# Antibody recognition of a Cohnella HPr protein

The target is an HPr family phosphocarrier protein from an unclassified Cohnella: MQNQFVIQNLLGLHVRPAKAIVASASQFNCAIHLEKGGARFSAKSLIGVLSAGIKFGDTVTLIAEGEGEAEAMKTIGDLLASPIEENPAKKVQQP

The starting antibody Fv, numbered sequentially along each chain: VH: QVQLTESGPGLVAPSQSLSITCTVSGFSLTDYSVHWVRQPPGKGLEWLVVIRTGGKAYYNSALKSRLSISKDNSKSQVFLKMNSLQTDDTAMYYCARGLTMEYWGQGTTLTVSS VL: DIELTQSPATLSVTPGDSVSLSCRASQSKNILRHWYQQKSHESPRLLIKYEDILVSGIPSRFSGSGSGTDFTLSINSVETEDFGMYFCQQSSRSSATFGGGTKLEIK

This is the structural model for those sequences.
């Protein structure tokens, strides 16, 4: 299972959101990866997520394969998308 | 709209079994885990069990011998059973969605009394 | 199994005060730590997930932090609707544990 997300965190996937992604992903038995620009990074590795260099406005692919992939996709997808935006595919800032 | 609704017998005699149902809407049980949590009157929250999307369950170790959980994805229902009820099982019983328990039902009261 | 100790058991404050509620885990830290509010006759409500992520729709006066086995919920300038019970929670892949709760009450 895979879906694309536009990163809504203004500072990108820095240490704080990266830790949440890794902790969340580690609750699942399935394989979970972030993909950007053809490069794939394990969502269960803090060094991997930080090394991806994912920034505000980037489009990333979340890939979850195996047991629990649907719940992993929704749980981690929520972390990748800003709860402030009604449509996470939009990049419009409110004044 | 995400909604969870608990239903149960209300009053049960000691040594009997509890059977309560969580009916969900606004999401699929194939997409989210569901927990049961109870709260005795005037006391804190006690986690009982989670059923994962694939049907695997993890139980509170202190209560595991008395608990079982199942679900019917097509009916959007989760079922909790608890055996050998005693008066200290009197509590509000909640179901909650997701690994972070973002949505809760209103709860259903169980009173265990002779 | 992890034990969570919340302190204080009761915290009496005046609206406008700033407060911190403490939760301590008995062993190894992880950030699968969450905070819930429960008002009288209501179901619990998630406030903070993963130690410090504010849930959508929760006022910004709420914040969370963690260090080692300790994690904290802070309320900046308490409002009258904030009085009630607060529970911390820590989970693993296969379990969850709630703290005993802190009652936030009007002085």
């Amino acid at each position: 299972m895979q879906n694309q997300f536009v990163i809504q965190n203004l500072l990108g996937l820095h240490v704080r959101p990266a830790k949440a992604i890794v902790a969340s992903a580690s609750q699942f038995n399935c394989a979970i990866h972030l993909e950007k620009g053809g490069a794939r990074f394990s969502a269960k590795s803090l060094i991997g997520v930080l090394s991806a260099g994912i920034k505000f406005g980037d489009t990333v692919t979340l890939i979850a394969e195996g047991e629990g992939e649907a719940e992993a996709m929704k749980t981690i997808g929520d972390l990748l998308a800003s709860p402030i935006e009604e449509n996470p595919a939009k990049k419009v800032q409110q004044p | 709209q995400v909604q969870l609704t608990e239903s149960g017998p209300g009053l049960v005699a000691p040594s009997q079994s509890l059977s309560i149902t969580c009916t969900v809407s606004g999401f699929s049980l194939t997409d989210y885990s569901v927990h049961w949590v109870r709260q005795p009157p005037g006391k804190g929250l006690e986690w009982l069990v989670v059923i994962r999307t694939g049907g695997k369950a993890y139980y509170n170790s202190a209560l595991k011998s008395r608990l079982s959980i199942s679900k019917d994805n097509s009916k959007s229902q989760v079922f909790l059973k608890m055996n050998s009820l005693q008066t200290d099982d009197t509590a509000m019983y909640y179901c909650a969605r997701g690994l972070t328990m973002e949505y809760w039902g209103q709860g259903t009261t169980l009173t265990v009394s002779s | 199994d992890i034990e969570l100790t919340q302190s204080p058991a009761t915290l009496s404050v005046t609206p406008g005060d700033s407060v911190s509620l403490s939760c301590r885990a008995s062993q190894s830290k992880n950030i699968l730590r969450h905070w819930y509010q429960q008002k009288s006759h209501e179901s619990p409500r998630l406030l903070i997930k993963y130690e410090d992520i504010l849930v959508s729709g929760i006022p910004s006066r709420f914040s969370g932090s963690g260090s080692g086995t300790d994690f904290t919920l802070s309320i900046n300038s308490v409002e009258t609707e904030d009085f009630g019970m607060y529970f911390c929670q820590q989970s693993s892949r296969s379990s969850a544990t709630f703290g005993g709760g802190t009652k936030l009450e009007i002085k």

All structures and binding outcomes described here are computational predictions, not measurements.

1. With heavy-chain Y32R and light-chain R93P, the antibody is predicted to bind much worse than its parent, the starting design. In the parent, Y32 of CDR-H1 lies against target K74, and R93 of CDR-L3 hydrogen-bonds to target N29. The variant cannot be placed reliably. Arginine may be repelled by the lysine, and proline cannot donate a hydrogen bond.

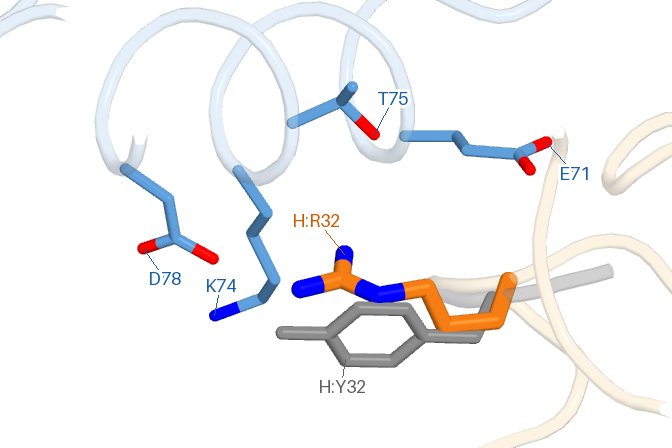
Heavy-chain Y32R near target E71, K74, T75 and D78, with the old side chain gray, the new one orange and target residues blue. Each close-up shows one of several predicted models, with close polar atoms joined by dashes; the text follows the consensus of the predictions, so the two can differ.

2. Heavy-chain G98V with light-chain S56Y is expected to give a far weaker binder. G98 in CDR-H3 only grazes target E71, and S56 in CDR-L2 has no lasting contact. No dependable complex emerges, so the cause is uncertain, though valine may crowd or stiffen a loop that needs glycine.

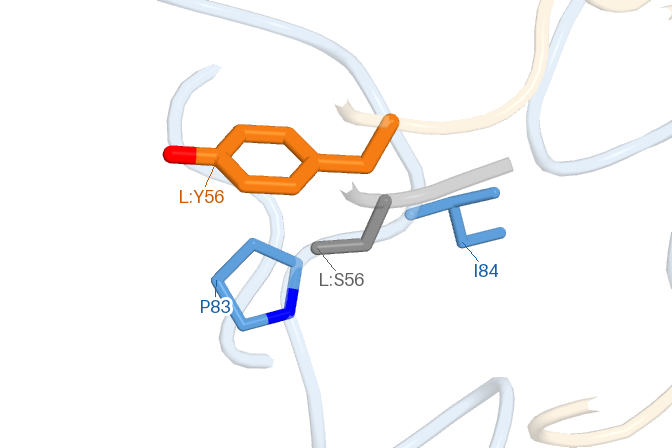
Light-chain S56Y with target P83 and I84.

3. The pairing of heavy-chain L99F and light-chain S92T is predicted to bind better. In CDR-H3, leucine rests on target Q27, F28 and E71; phenylalanine covers S24, Q27, F28 and T75, a patch that plausibly suits a hydrophobic ring. Position 92 still just brushes target Q27, but light-chain N30 and R93 gain hydrogen bonds to that residue. Heavy-chain R52 trades its bond to target Q27 for a salt bridge with E71, while light-chain I31 leaves target K19 and A20. Both mutations are carried forward.

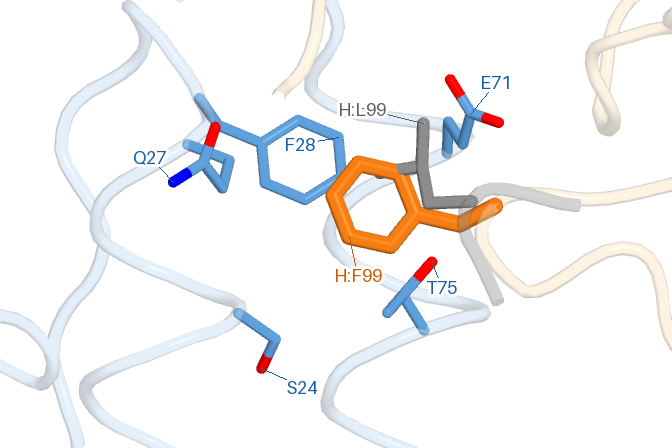
Heavy-chain L99F among target S24, Q27, F28, E71 and T75.

4. A stronger binder is expected from light-chain I31T and I53L. Position 31 in CDR-L1 remains at the fringe of target Q27. In CDR-L2, L53 keeps isoleucine's contacts with target A20 and I84 and also reaches R16, perhaps because leucine branches farther from the backbone. This design becomes the parent.

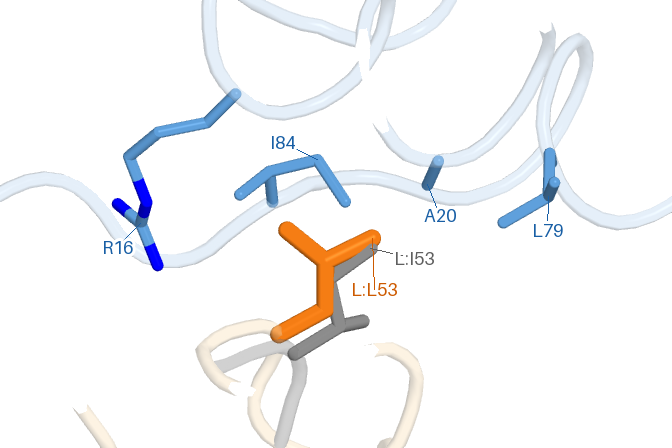
Light-chain I53L beside target R16, A20, L79 and I84.

5. Combining heavy-chain D31N with light-chain L32Y and Y50A gives a design predicted to bind much worse. In the parent, D31 forms a salt bridge with target K74, L32 sits on target A23 and Q27, and Y50 covers target A20, S24 and L79. The variant has no trustworthy pose. Lost charge, added bulk and a missing ring could each contribute.

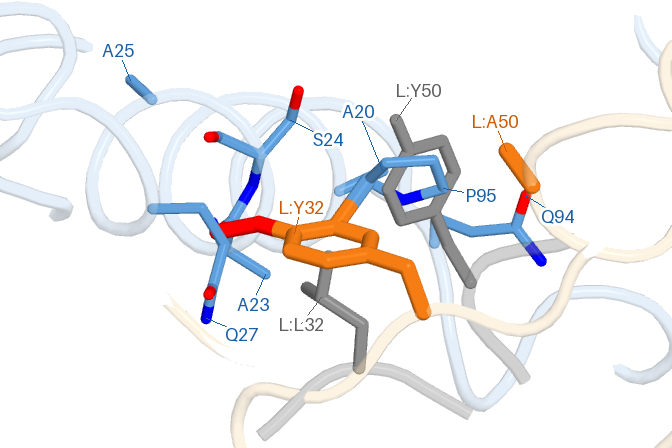
Light-chain L32Y and Y50A with target A20, A23, S24, A25 and Q27.

6. Heavy-chain F99L and light-chain L54R together are predicted to bind worse. Leucine retains the packing on target Q27, F28 and T75 and adds S24, but lacks the backbone hydrogen bond that F99 makes to E71 in the parent. Position 54 in CDR-L2, previously out of contact, merely skims target E86. Light-chain R93 gains a bond to target S26, while framework residue light-chain K49 loses its salt bridge with target D78. The parent stays.

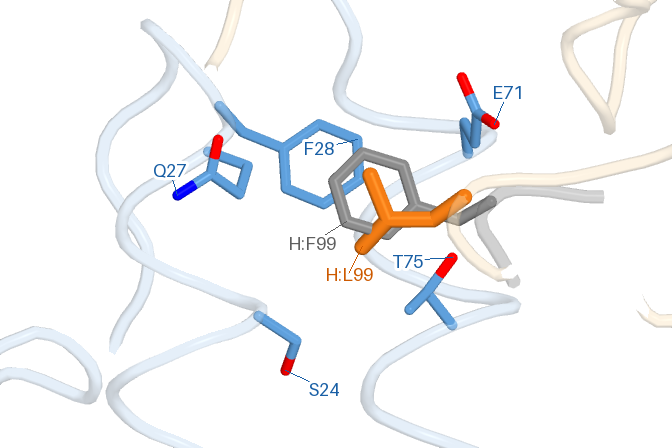
Heavy-chain F99L with target S24, Q27, F28, E71 and T75.

7. The variant carrying heavy-chain Y32W and light-chain R93S is expected to be a weaker binder. Tryptophan keeps target K74 and reaches E71, but heavy-chain T53 loses its contact with E71. S93 bonds to target Q27 through its backbone, yet appears too short to reproduce arginine's packing and side-chain hydrogen bond there.

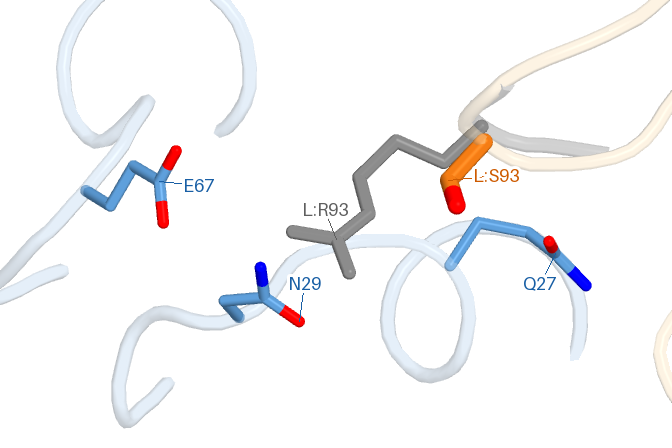
Light-chain R93S near target Q27, N29 and E67.

8. Heavy-chain F99L with light-chain K29E and L54R is predicted to bind better. L99 again covers target S24, Q27, F28 and T75 without the bond to E71. This time R54 forms a salt bridge with target E85, and light-chain R93 gains packing on target N29. Only K29E separates this design from round 6, so it makes the difference in this background. Neither lysine nor glutamate at this CDR-L1 position holds a steady contact, suggesting an indirect effect through overall charge or loop shape. All three mutations pass into the new parent.

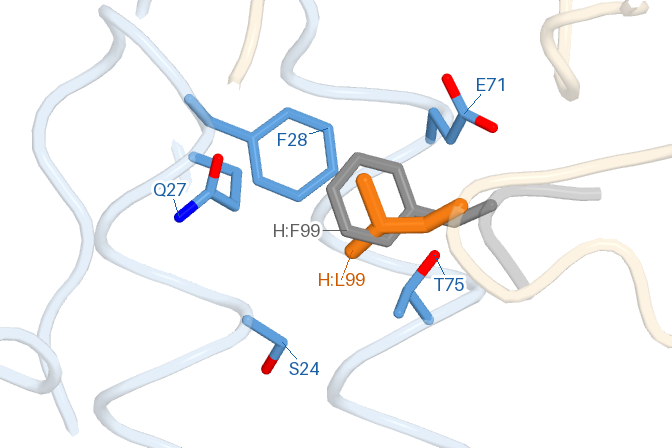
Heavy-chain F99L against target S24, Q27, F28, E71 and T75.

9. A much weaker binder is expected from heavy-chain Y32E and light-chain L32M. Glutamate keeps tyrosine's packing on target K74 and adds a salt bridge, but it also comes close to target E71, where repulsion may outweigh the gain. Heavy-chain D31 and light-chain R93 lose packing on target K74 and N29, respectively. Methionine touches target A23 and Q27 just as leucine does.

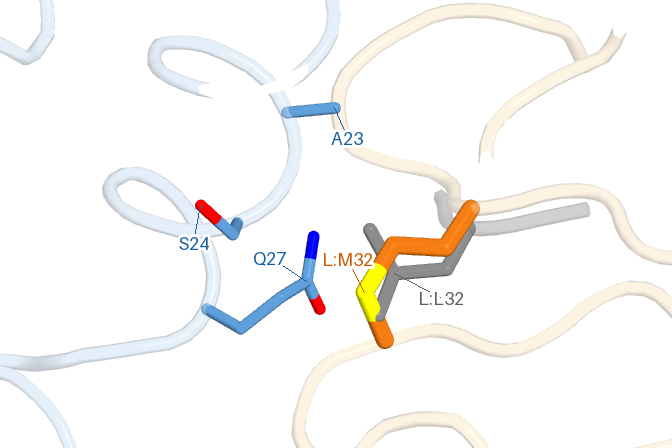
Light-chain L32M beside target A23, S24 and Q27.

10. With heavy-chain L99E and light-chain D52T and L53I, the antibody is predicted to bind far worse. The pose moves. E99 hydrogen-bonds to target S24 and E71 but loses T75, and placing a charge against target F28 is probably costly. T52 packs on target R16 in place of D52's backbone hydrogen bond, and I53 leaves target R16 and A20 for L79 and S82.

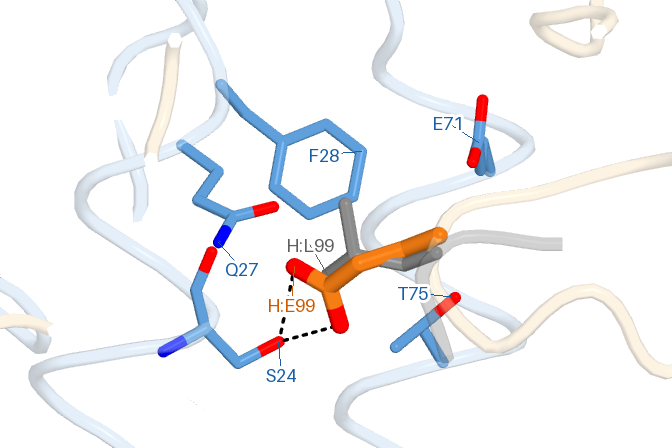
Heavy-chain L99E among target S24, Q27, F28, E71 and T75.

11. Light-chain E51V, R54L and T92N are expected to make a much weaker binder. In CDR-L2, E51 pairs with target K19 and R54 with target E85; their hydrophobic replacements make no sustained contact. Position 92 stays marginal to target Q27. Losing the salt bridges is the likeliest explanation.

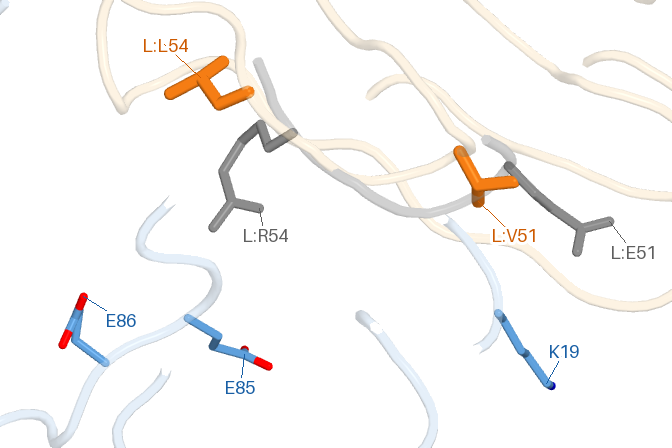
Light-chain R54L and E51V with target K19, E85 and E86.

12. The combination of heavy-chain S33N and light-chain L32G is predicted to bind much worse. S33 in CDR-H1 holds target E71 through backbone and side-chain hydrogen bonds, whereas the larger asparagine hardly meets it. Glycine gives up leucine's packing on target A23 and Q27. Heavy-chain D31 and Y32 also slip from target K74 toward A70 and E71, suggesting that serine helps position the loop.

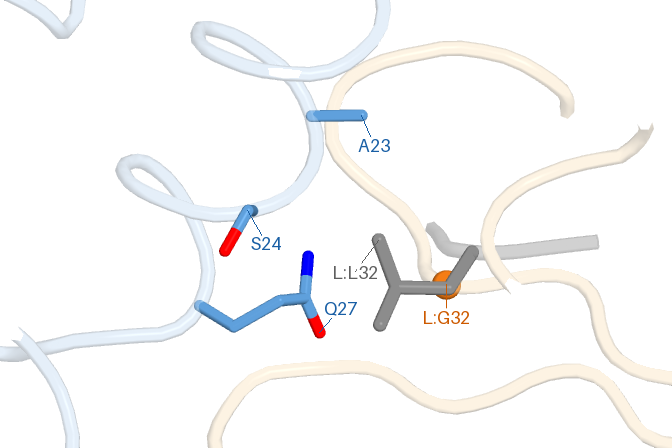
Light-chain L32G near target A23, S24 and Q27.

13. Light-chain V55A and R93G yield what is expected to be a far weaker binder. Position 55 has no regular contact before or after. The parent's R93 hydrogen-bonds to target Q27, packs on Q27 and N29, and forms a salt bridge with E67; glycine only grazes Q27. The antibody shifts, and heavy-chain L99 loses target S24 and T75, consistent with arginine acting as an anchor.

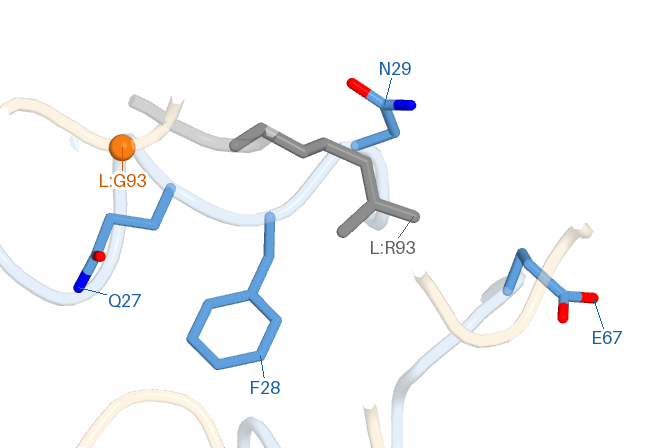
Light-chain R93G with target Q27, F28, N29 and E67.

14. Heavy-chain D31E and L99Y with light-chain R93D are predicted to bind much worse. They alter the residues resting on target K74, F28 and Q27, and no reliable pose results. Aspartate may repel target E67, arginine's former partner, and tyrosine's hydroxyl may fit poorly where phenylalanine is tolerated.

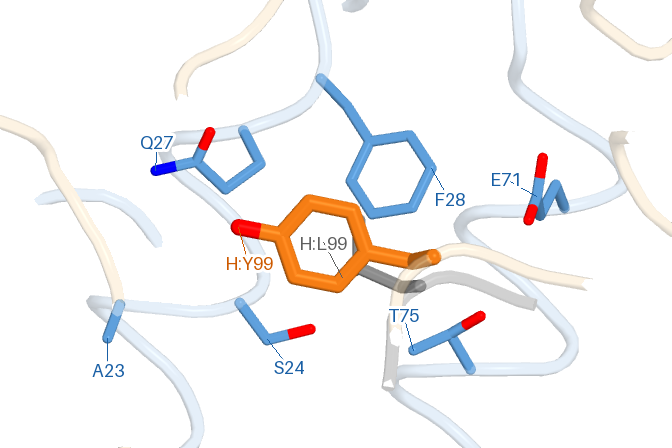
Heavy-chain L99Y among target A23, S24, Q27, F28, E71 and T75.

15. The design with heavy-chain Y32K and G98V and light-chain L53N is expected to be a much weaker binder. Its placement is uncertain, so explanations rest on the parent's contacts. Lysine would face target K74, valine again replaces the glycine bordering target E71, and asparagine removes a hydrophobic side chain from target R16 and A20.

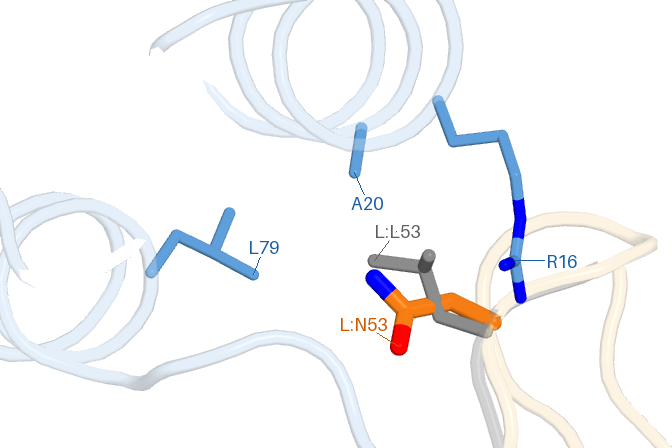
Light-chain L53N with target R16, A20 and L79, the variant overlaid on the parent's pose.

16. With light-chain L32H and R93W, the antibody is predicted to bind far worse. Histidine loses leucine's hold on target A23 and Q27. Tryptophan packs on target Q27 and F28 but forfeits arginine's hydrogen bonds and its salt bridge with E67. The pose changes, and light-chain N30 loses its bond to target Q27. Ring packing seems a poor substitute for this polar network.

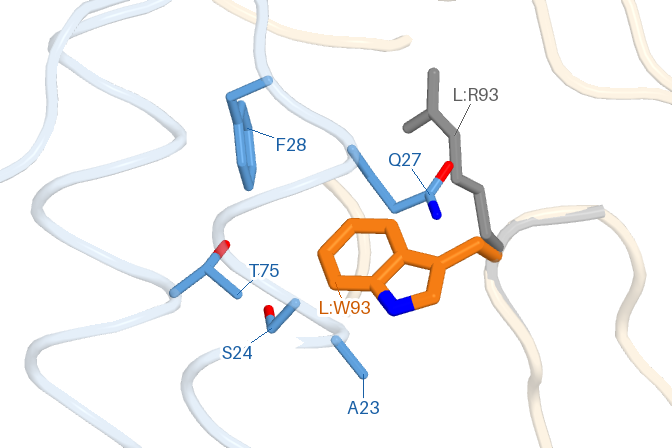
Light-chain R93W with target A23, S24, Q27, F28 and T75, the parent overlaid on the new pose.

The best design is that of round 8, predicted to bind far better than the start, with a confidently modelled interface. It carries light-chain K29E, I31T, I53L, L54R and S92T, and its heavy chain is back to the starting sequence: VH: QVQLTESGPGLVAPSQSLSITCTVSGFSLTDYSVHWVRQPPGKGLEWLVVIRTGGKAYYNSALKSRLSISKDNSKSQVFLKMNSLQTDDTAMYYCARGLTMEYWGQGTTLTVSS VL: DIELTQSPATLSVTPGDSVSLSCRASQSENTLRHWYQQKSHESPRLLIKYEDLRVSGIPSRFSGSGSGTDFTLSINSVETEDFGMYFCQQSTRSSATFGGGTKLEIK

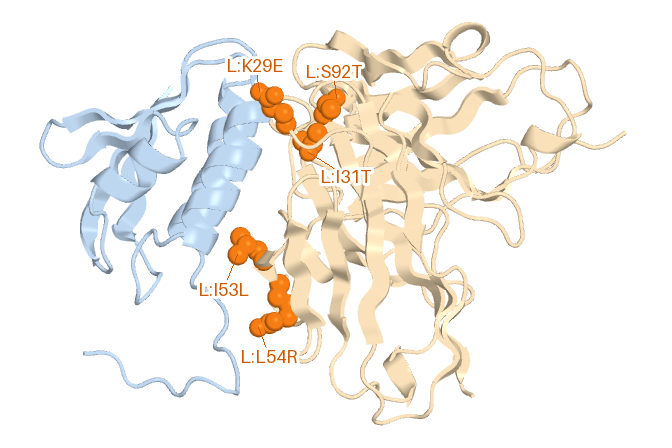
The final complex, with the target pale blue, the antibody pale orange and side chains that differ from the start as orange spheres.

The predictions favor hydrophobic cover on the target's helices: leucine or phenylalanine at heavy-chain 99 over target F28 and T75, light-chain L32 on target A23 and Q27, and light-chain Y50 and L53 around target A20. Around this core, they favor heavy-chain S33 bonding to target E71, heavy-chain D31 and Y32 against target K74, and light-chain R93 spanning target Q27, N29 and E67. Light-chain E51 and R54 supply opposite charges for target K19 and E85, and glutamate is preferred to lysine at light-chain 29 despite making no steady contact.

Designs fare worse with a charge at heavy-chain 32, glutamate or tyrosine at heavy-chain 99, valine at heavy-chain 98, or any tested replacement of light-chain L32 or R93. Because these mutations always arrive with others, each caution is an inference from combinations.